The target is the alpha-ketoglutarate-dependent dioxygenase AlkB from Actinomycetes.

Target sequence: MSIALEPVQGINYYPDVVDADLCQRVKTGLMNESAHSGADILIDGVRHRAPRLVSSFSDAVLKLEGMEDSHVWTPELADLRDQVASAFSLSFNYALANLYRDGADYTGWHSDKAGLHLDDSKIAIVSFGAPRRLSVRSYEAPTDAQTFTMEEGSVVVMDLGVQATHEHSVLREESPTGPRMSITLRKIRILDEYVPEVGM

Starting minibinder: GPWKGLDVKSVRIDGDELLVVLFRNDDEDPRRRITRVIYFPLDPFEGYDLDKFEWEKDDDHTTLDFKFTNDDGKTRTLTIILP

All structures and outcomes here come from computational prediction, and none has been checked by experiment.

## Design 1: positions 45 and 76

Phe45→Tyr + Arg76→Leu is predicted to weaken binding sharply relative to the starting design. The binder's Phe45 rests against target Ile43, and its Arg76 forms a salt bridge with target Asp44. The variant adds a hydroxyl by that hydrophobic contact and removes the charge, but has no reliable pose to show which matters.

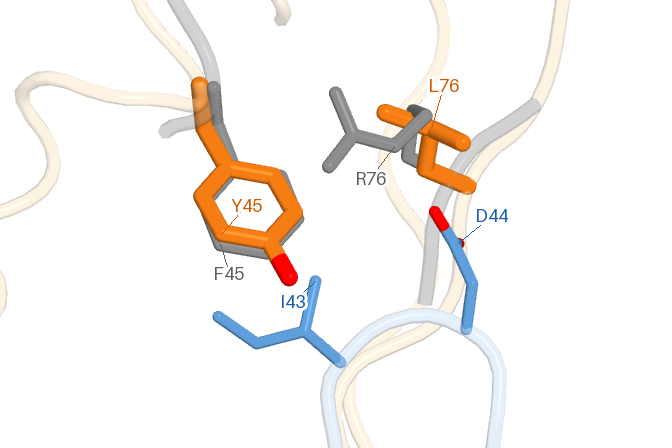
Arg76→Leu and Phe45→Tyr by target Ile43 and Asp44, with old side chains gray, new ones orange and target residues blue. Each close-up shows one of several predicted models, with close polar atoms joined by dashes; the text counts only contacts that most of the models share.

## Design 2: positions 35 and 78

With Thr35→Ile + Leu78→Lys, computed binding goes down, and placement becomes uncertain. Binder Thr35 hydrogen-bonds to the backbone of target Asp69, while binder Leu78 lies against target Ile41. Putting a charge beside that isoleucine is a plausible cost, though neither mutation is tested alone.

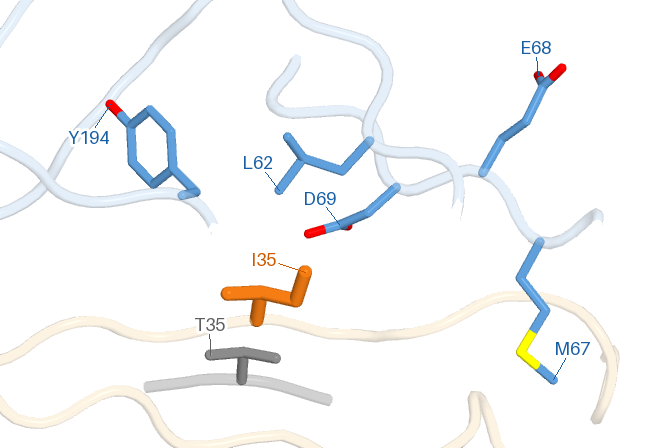
Thr35→Ile near target Met67, Glu68 and Asp69.

## Design 3: positions 1 and 83

Gly1→Leu + Pro83→Tyr comes out far ahead in the prediction and becomes the running best. Neither original residue has a steady contact. In a shifted pose, Tyr83 pairs its backbone with target Gly38, hydrogen-bonds to target Asp40, and packs against both as well as target Ala39 and Leu53.

Unlike proline, tyrosine offers a backbone NH and a broad ring, which suit an exposed strand edge. Leu1 only grazes target Ser34 and His71, so the contacts suggest Tyr83 contributes more.

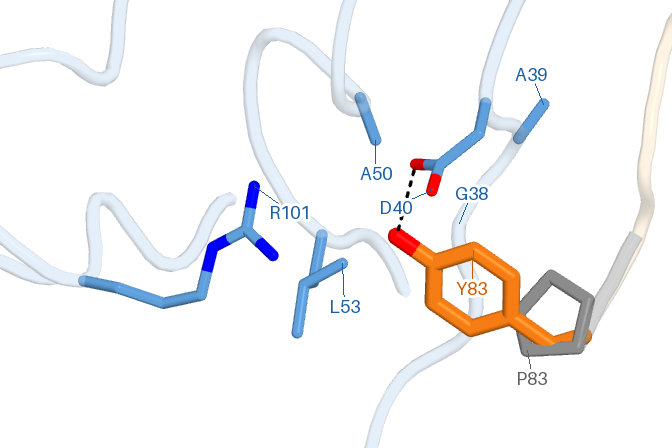
Pro83→Tyr beside target Gly38, Ala39, Asp40 and Leu53.

## Design 4: positions 1 and 2

Leu1→Gly + Pro2→Phe is predicted to be strongly deleterious. No dependable pose emerges, although binder Leu1 makes only glancing contact and Pro2 has no steady partner. The contacts do not explain this loss.

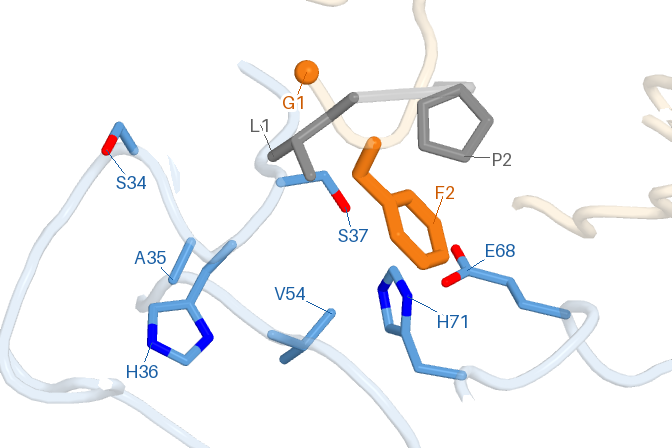
Pro2→Phe and Leu1→Gly near target Ser34, Ala35, His36 and His71.

## Design 5: positions 31 and 83

Arg31→Asp + Tyr83→Pro falls far behind in the prediction, with no convincing placement. Binder Arg31 has no stable target contact, whereas proline removes the ring and backbone NH that Tyr83 presents to target Gly38–Asp40. That reversion is the likelier cause.

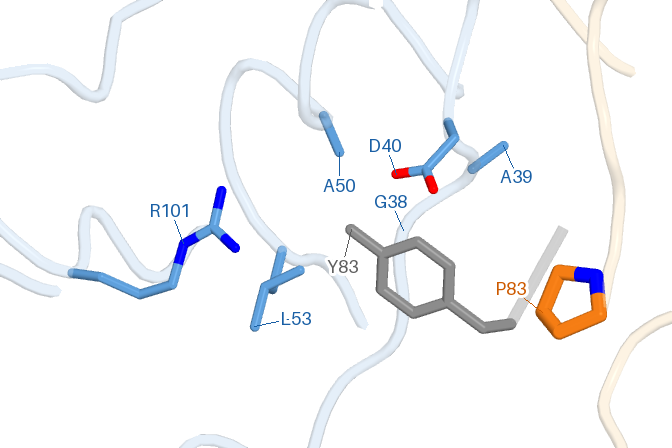
Tyr83→Pro beside target Gly38, Asp40 and Leu53.

## Design 6: positions 35, 76 and 83

Thr35→Ile + Arg76→Lys + Tyr83→Thr is predicted to bind much more weakly, and its pose is unresolved. Lysine keeps a positive charge available for target Asp44, and threonine keeps a backbone NH. Threonine cannot match tyrosine's reach toward target Leu53, however, and Ile35 changes a residue bonded to target Asp69, so the blame is unclear.

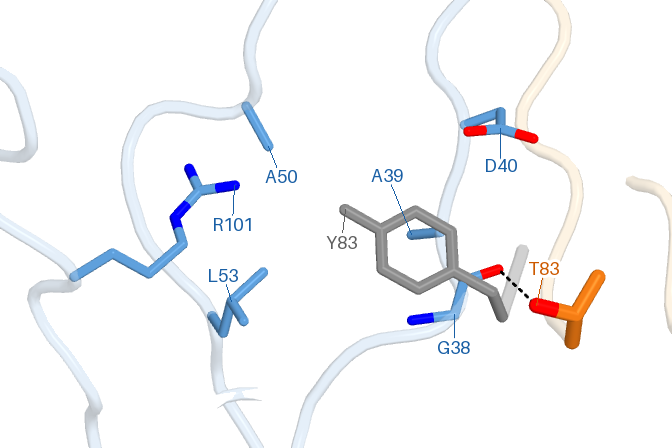
Tyr83→Thr near target Ala39, Asp40 and Leu53.

## Design 7: positions 2, 5 and 36

Pro2→Phe + Gly5→Asp + Arg36→Trp is predicted to strengthen binding greatly and takes over as the running best. The pose shifts. Where binder Arg36 lay against target Glu68, Trp36 packs against target Ser56, Leu96 and Pro196, a partly hydrophobic patch that plausibly suits a large indole.

Phe2 now meets target Ala35 and His36, and the binder's unchanged Trp3 gains a hydrogen bond to the backbone of target Ser37, plus packing on target Gly38 and Ala39. Asp5 has no steady contact. Phe2 also appears in design 4, so its value seems to depend on context.

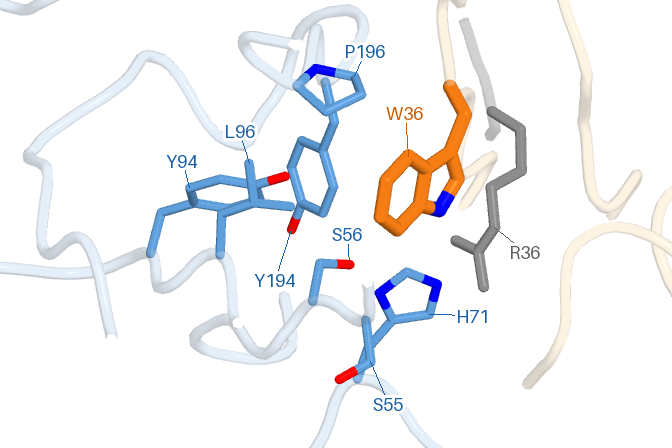
Arg36→Trp among target Ser56, Leu96 and Pro196.

## Design 8: positions 76 and 78

Computed binding drops steeply with Arg76→Gln + Leu78→Asp, leaving no trustworthy pose. Glutamine gives up the salt bridge to target Asp44. Binder Leu78 only brushes target Ile41, Leu42 and Ile43, but aspartate would put a charge by this hydrophobic stretch and may also destabilize the binder's own strand.

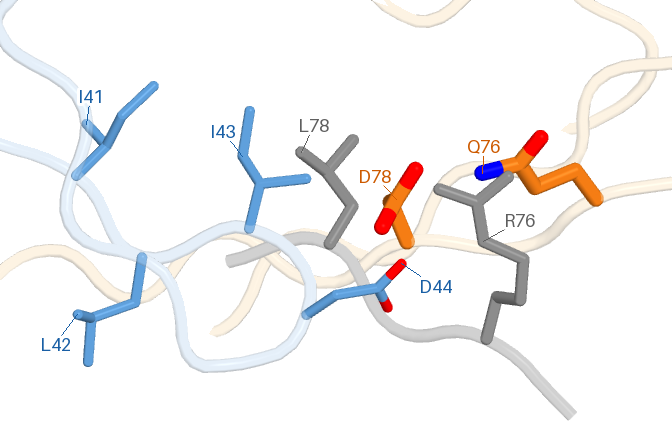
Leu78→Asp and Arg76→Gln along target Ile41 to Asp44.

## Design 9: positions 17, 37 and 77

Glu17→Phe + Val37→Ile + Thr77→Ser is predicted to be highly deleterious. Binder position 17 trades a salt bridge with target Lys113 for packing on it and on target Leu116. Position 37 moves from target Val195 to Val61, while Ser77 keeps the backbone pairing with target Asp44.

As the pose shifts, binder Phe2 loses target His36, and Trp3 loses target Ser37 and Gly38. The new hydrophobic contacts apparently do not compensate.

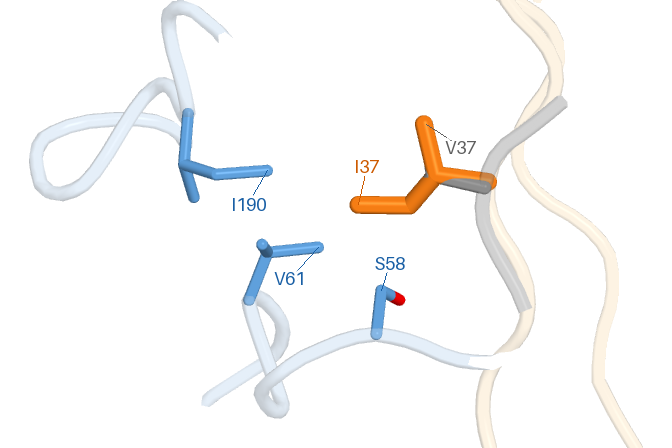
Val37→Ile near target Ser58, Val61 and Ile190.

## Design 10: positions 39, 40 and 83

Tyr39→Arg + Phe40→Met + Tyr83→His is predicted to weaken binding considerably. In the altered pose, binder position 39 leaves target Lys113 and Val195 for Met67. Met40 still touches target Ile41 but gives up target Ala39 and Met200. His83 preserves the hydrogen bonds to target Gly38 and Asp40, yet misses target Ala39 and Leu53, hinting that the larger ring's packing matters too.

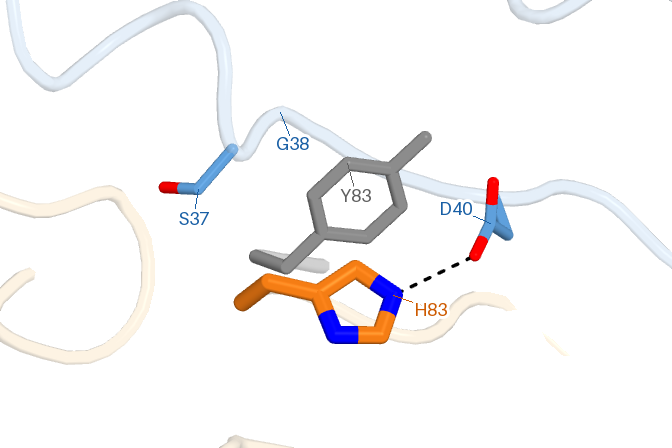
Tyr83→His beside target Ser37, Gly38 and Asp40.

## Design 11: positions 1 and 83

Leu1→Glu + Tyr83→Lys ends up far behind in the prediction. The binder docks differently, with Glu1 making no steady contact. Lys83 forms a salt bridge with target Asp40 but sits near the like charge of target Arg47, and tyrosine's packing and backbone pairing are gone. Charge seems a poor substitute for the ring here.

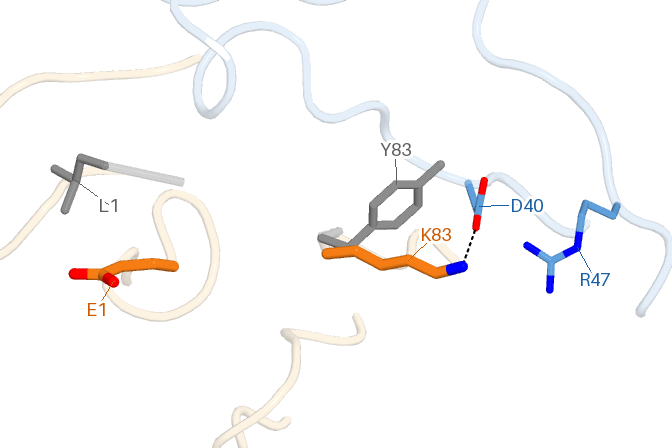
Tyr83→Lys and Leu1→Glu, shown with target Asp40 and Arg47.

## Design 12: positions 36 and 83

For Trp36→Arg + Tyr83→Pro, computed binding goes down heavily. These reversions remove the binder rings that contact target Leu96 and Leu53, respectively. No reliable pose remains, consistent with one or both acting as anchors.

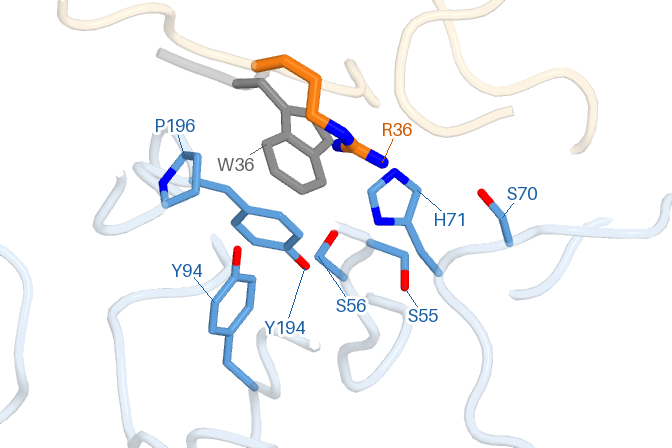
Trp36→Arg near target Ser55, Ser56 and Pro196.

## Design 13: positions 40 and 81

Phe40→Asp + Ile81→Lys is predicted to bind far more weakly and cannot be placed with confidence. Binder Phe40 packs against target Ala39, Ile41 and Met200, while Ile81 pairs its backbone with target Asp40 and rests on target Leu42. Charges are probably costly to bury against these nonpolar side chains.

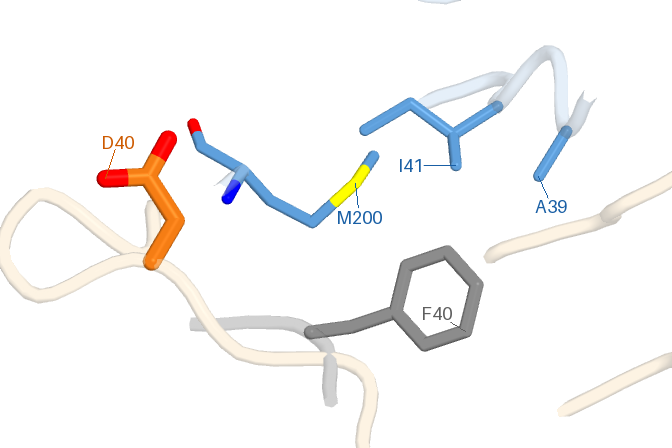
Phe40→Asp facing target Ala39, Ile41 and Met200.

## Design 14: positions 2 and 36

Phe2→Pro + Trp36→Arg is predicted to be very deleterious, without a settled pose. The binder gives up the rings that meet target Ala35 and His36 and the patch around target Leu96. Only Asp5 remains from design 7's mutations, so it cannot deliver that predicted gain alone.

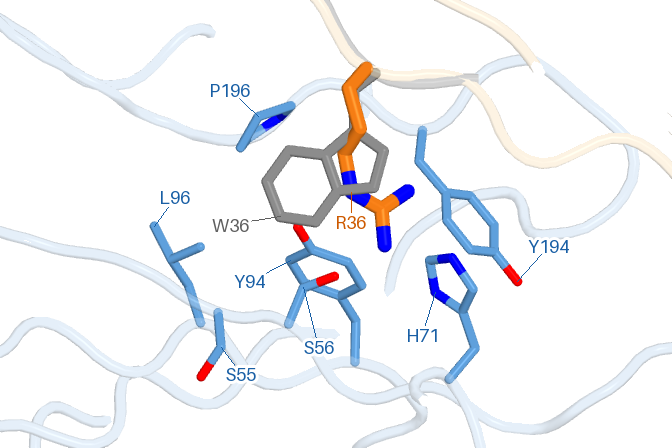
Trp36→Arg by target Ser56, Leu96 and Pro196.

## Design 15: positions 1 and 36

Leu1→Gly + Trp36→Arg comes out well behind in the prediction, by a large margin. Binder Arg36 finds a salt bridge with target Glu33 and lies against target Ser55 and Phe57, away from Leu96. Gly1 merely skims target Ser37, and the shifted pose separates binder Phe2 from target Ala35 and His36. Trp36 may help position the binder's N-terminus, although Gly1 could share the blame.

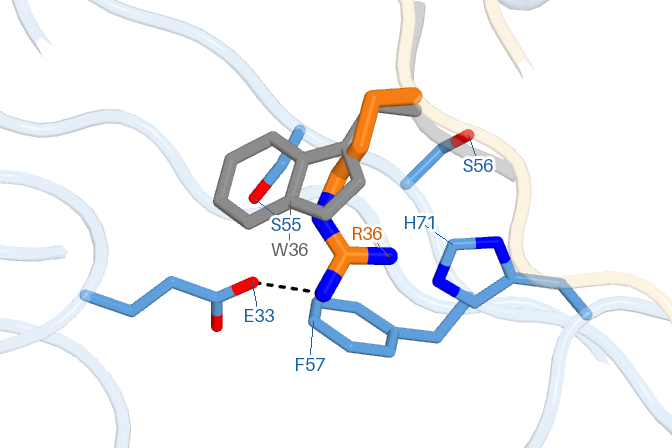
Trp36→Arg with target Glu33, Ser55 and Phe57.

## Design 16: positions 77, 82 and 83

Thr77→Leu + Leu82→Asn + Tyr83→Arg is predicted to weaken binding severely, and yields no credible pose. All three lie on the binder strand that pairs with target Gly38–Asp44. Leucine could in principle retain Thr77's backbone bonds, so losing Leu82's hydrophobic contact with target Ala39 and Tyr83's ring seems more suspect.

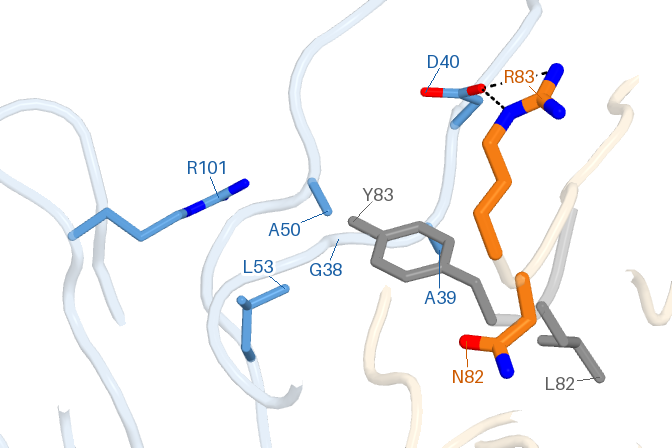
Tyr83→Arg and Leu82→Asn near target Gly38, Ala39, Asp40 and Leu53.

## Design 17: positions 30 and 61

Pro30→Lys + His61→Gly is predicted to be beneficial and becomes the running best. Neither position steadily touches the target before or after. Elsewhere, binder Phe2 gains target Ser34, Trp3 gains target Met200, and Trp36 gains target Val198. Changed flexibility might let these rings settle better, but the contacts reveal no direct cause.

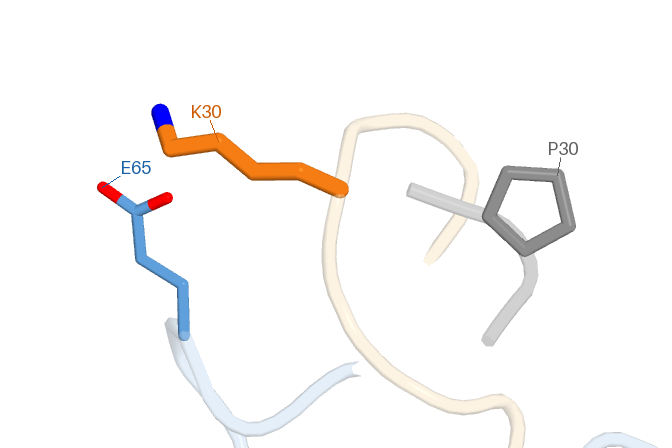
Pro30→Lys, shown with target Glu65.

## Design 18: positions 1, 35 and 76

Leu1→Met + Thr35→Asp + Arg76→Gln is predicted to be about neutral, so the running best stands. Binder positions 1 and 35 have little or no contact either way. Gln76 still lies against target Asp44 without the salt bridge, binder Thr77 gains a hydrogen bond to that aspartate, and Phe2 loses target Ser34.

The salt bridge therefore looks dispensable in this background. That points toward Leu78→Asp as the larger problem in design 8.

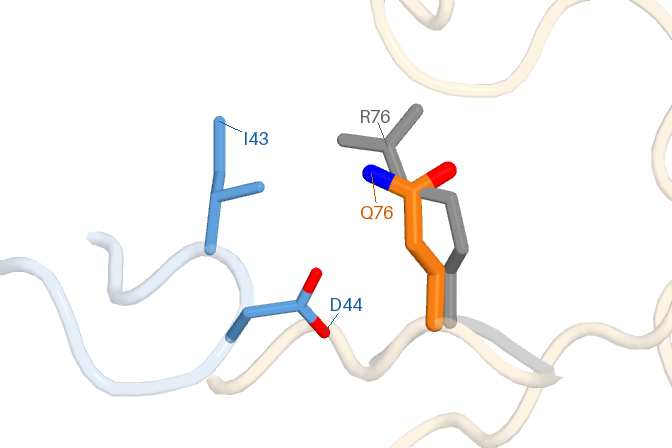
Arg76→Gln beside target Ile43 and Asp44.

## What this target wants from a binder

The best overall is design 17, predicted to bind much more tightly than the start. It carries Gly1→Leu + Pro2→Phe + Gly5→Asp + Pro30→Lys + Arg36→Trp + His61→Gly + Pro83→Tyr.

Final sequence: LFWKDLDVKSVRIDGDELLVVLFRNDDEDKRRRITWVIYFPLDPFEGYDLDKFEWEKDDDGTTLDFKFTNDDGKTRTLTIILY

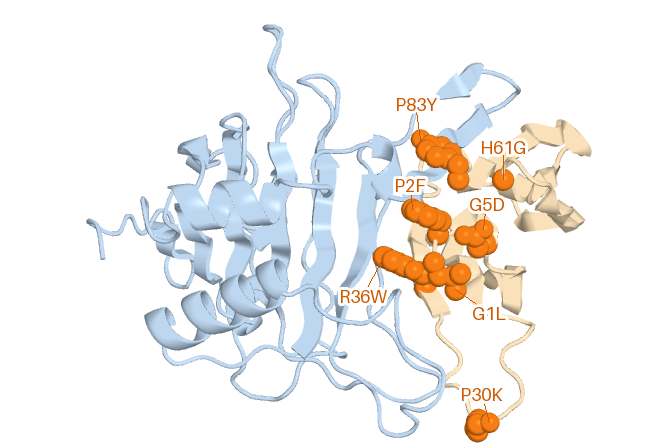
The final complex, with the target pale blue, the binder pale orange and side chains that differ from the start as orange spheres.

The predictions favor backbone pairing along two target segments. Binder Thr77, Thr79, Ile81 and Tyr83 pair with target Asp44, Leu42, Asp40 and Gly38, respectively. Binder Val37 and Tyr39 pair with target Val198, and Tyr39 also with target Met200.

Around that framework they favor large aromatics. Binder Tyr83 reaches target Leu53 while hydrogen-bonding to target Asp40, Trp36 covers target Val54–Ser56, Leu96 and Val198, and Phe2 and Trp3 line target Ser34–Ala39. Nonpolar residues at binder positions 40, 45, 81 and 82 suit target Ala39 and Ile41–Ile43. At the margins, binder Glu17 complements target Lys113, while position 76 can be arginine or, in design 18's context, glutamine.

The predictions disfavor replacing Tyr83 with proline or a smaller or charged residue, returning position 36 to arginine, and putting charges at binder positions 40, 78 or 81. Glycine at position 1 also accompanies predicted losses, for unclear reasons. Because every design combines mutations, these preferences for individual positions remain inferences.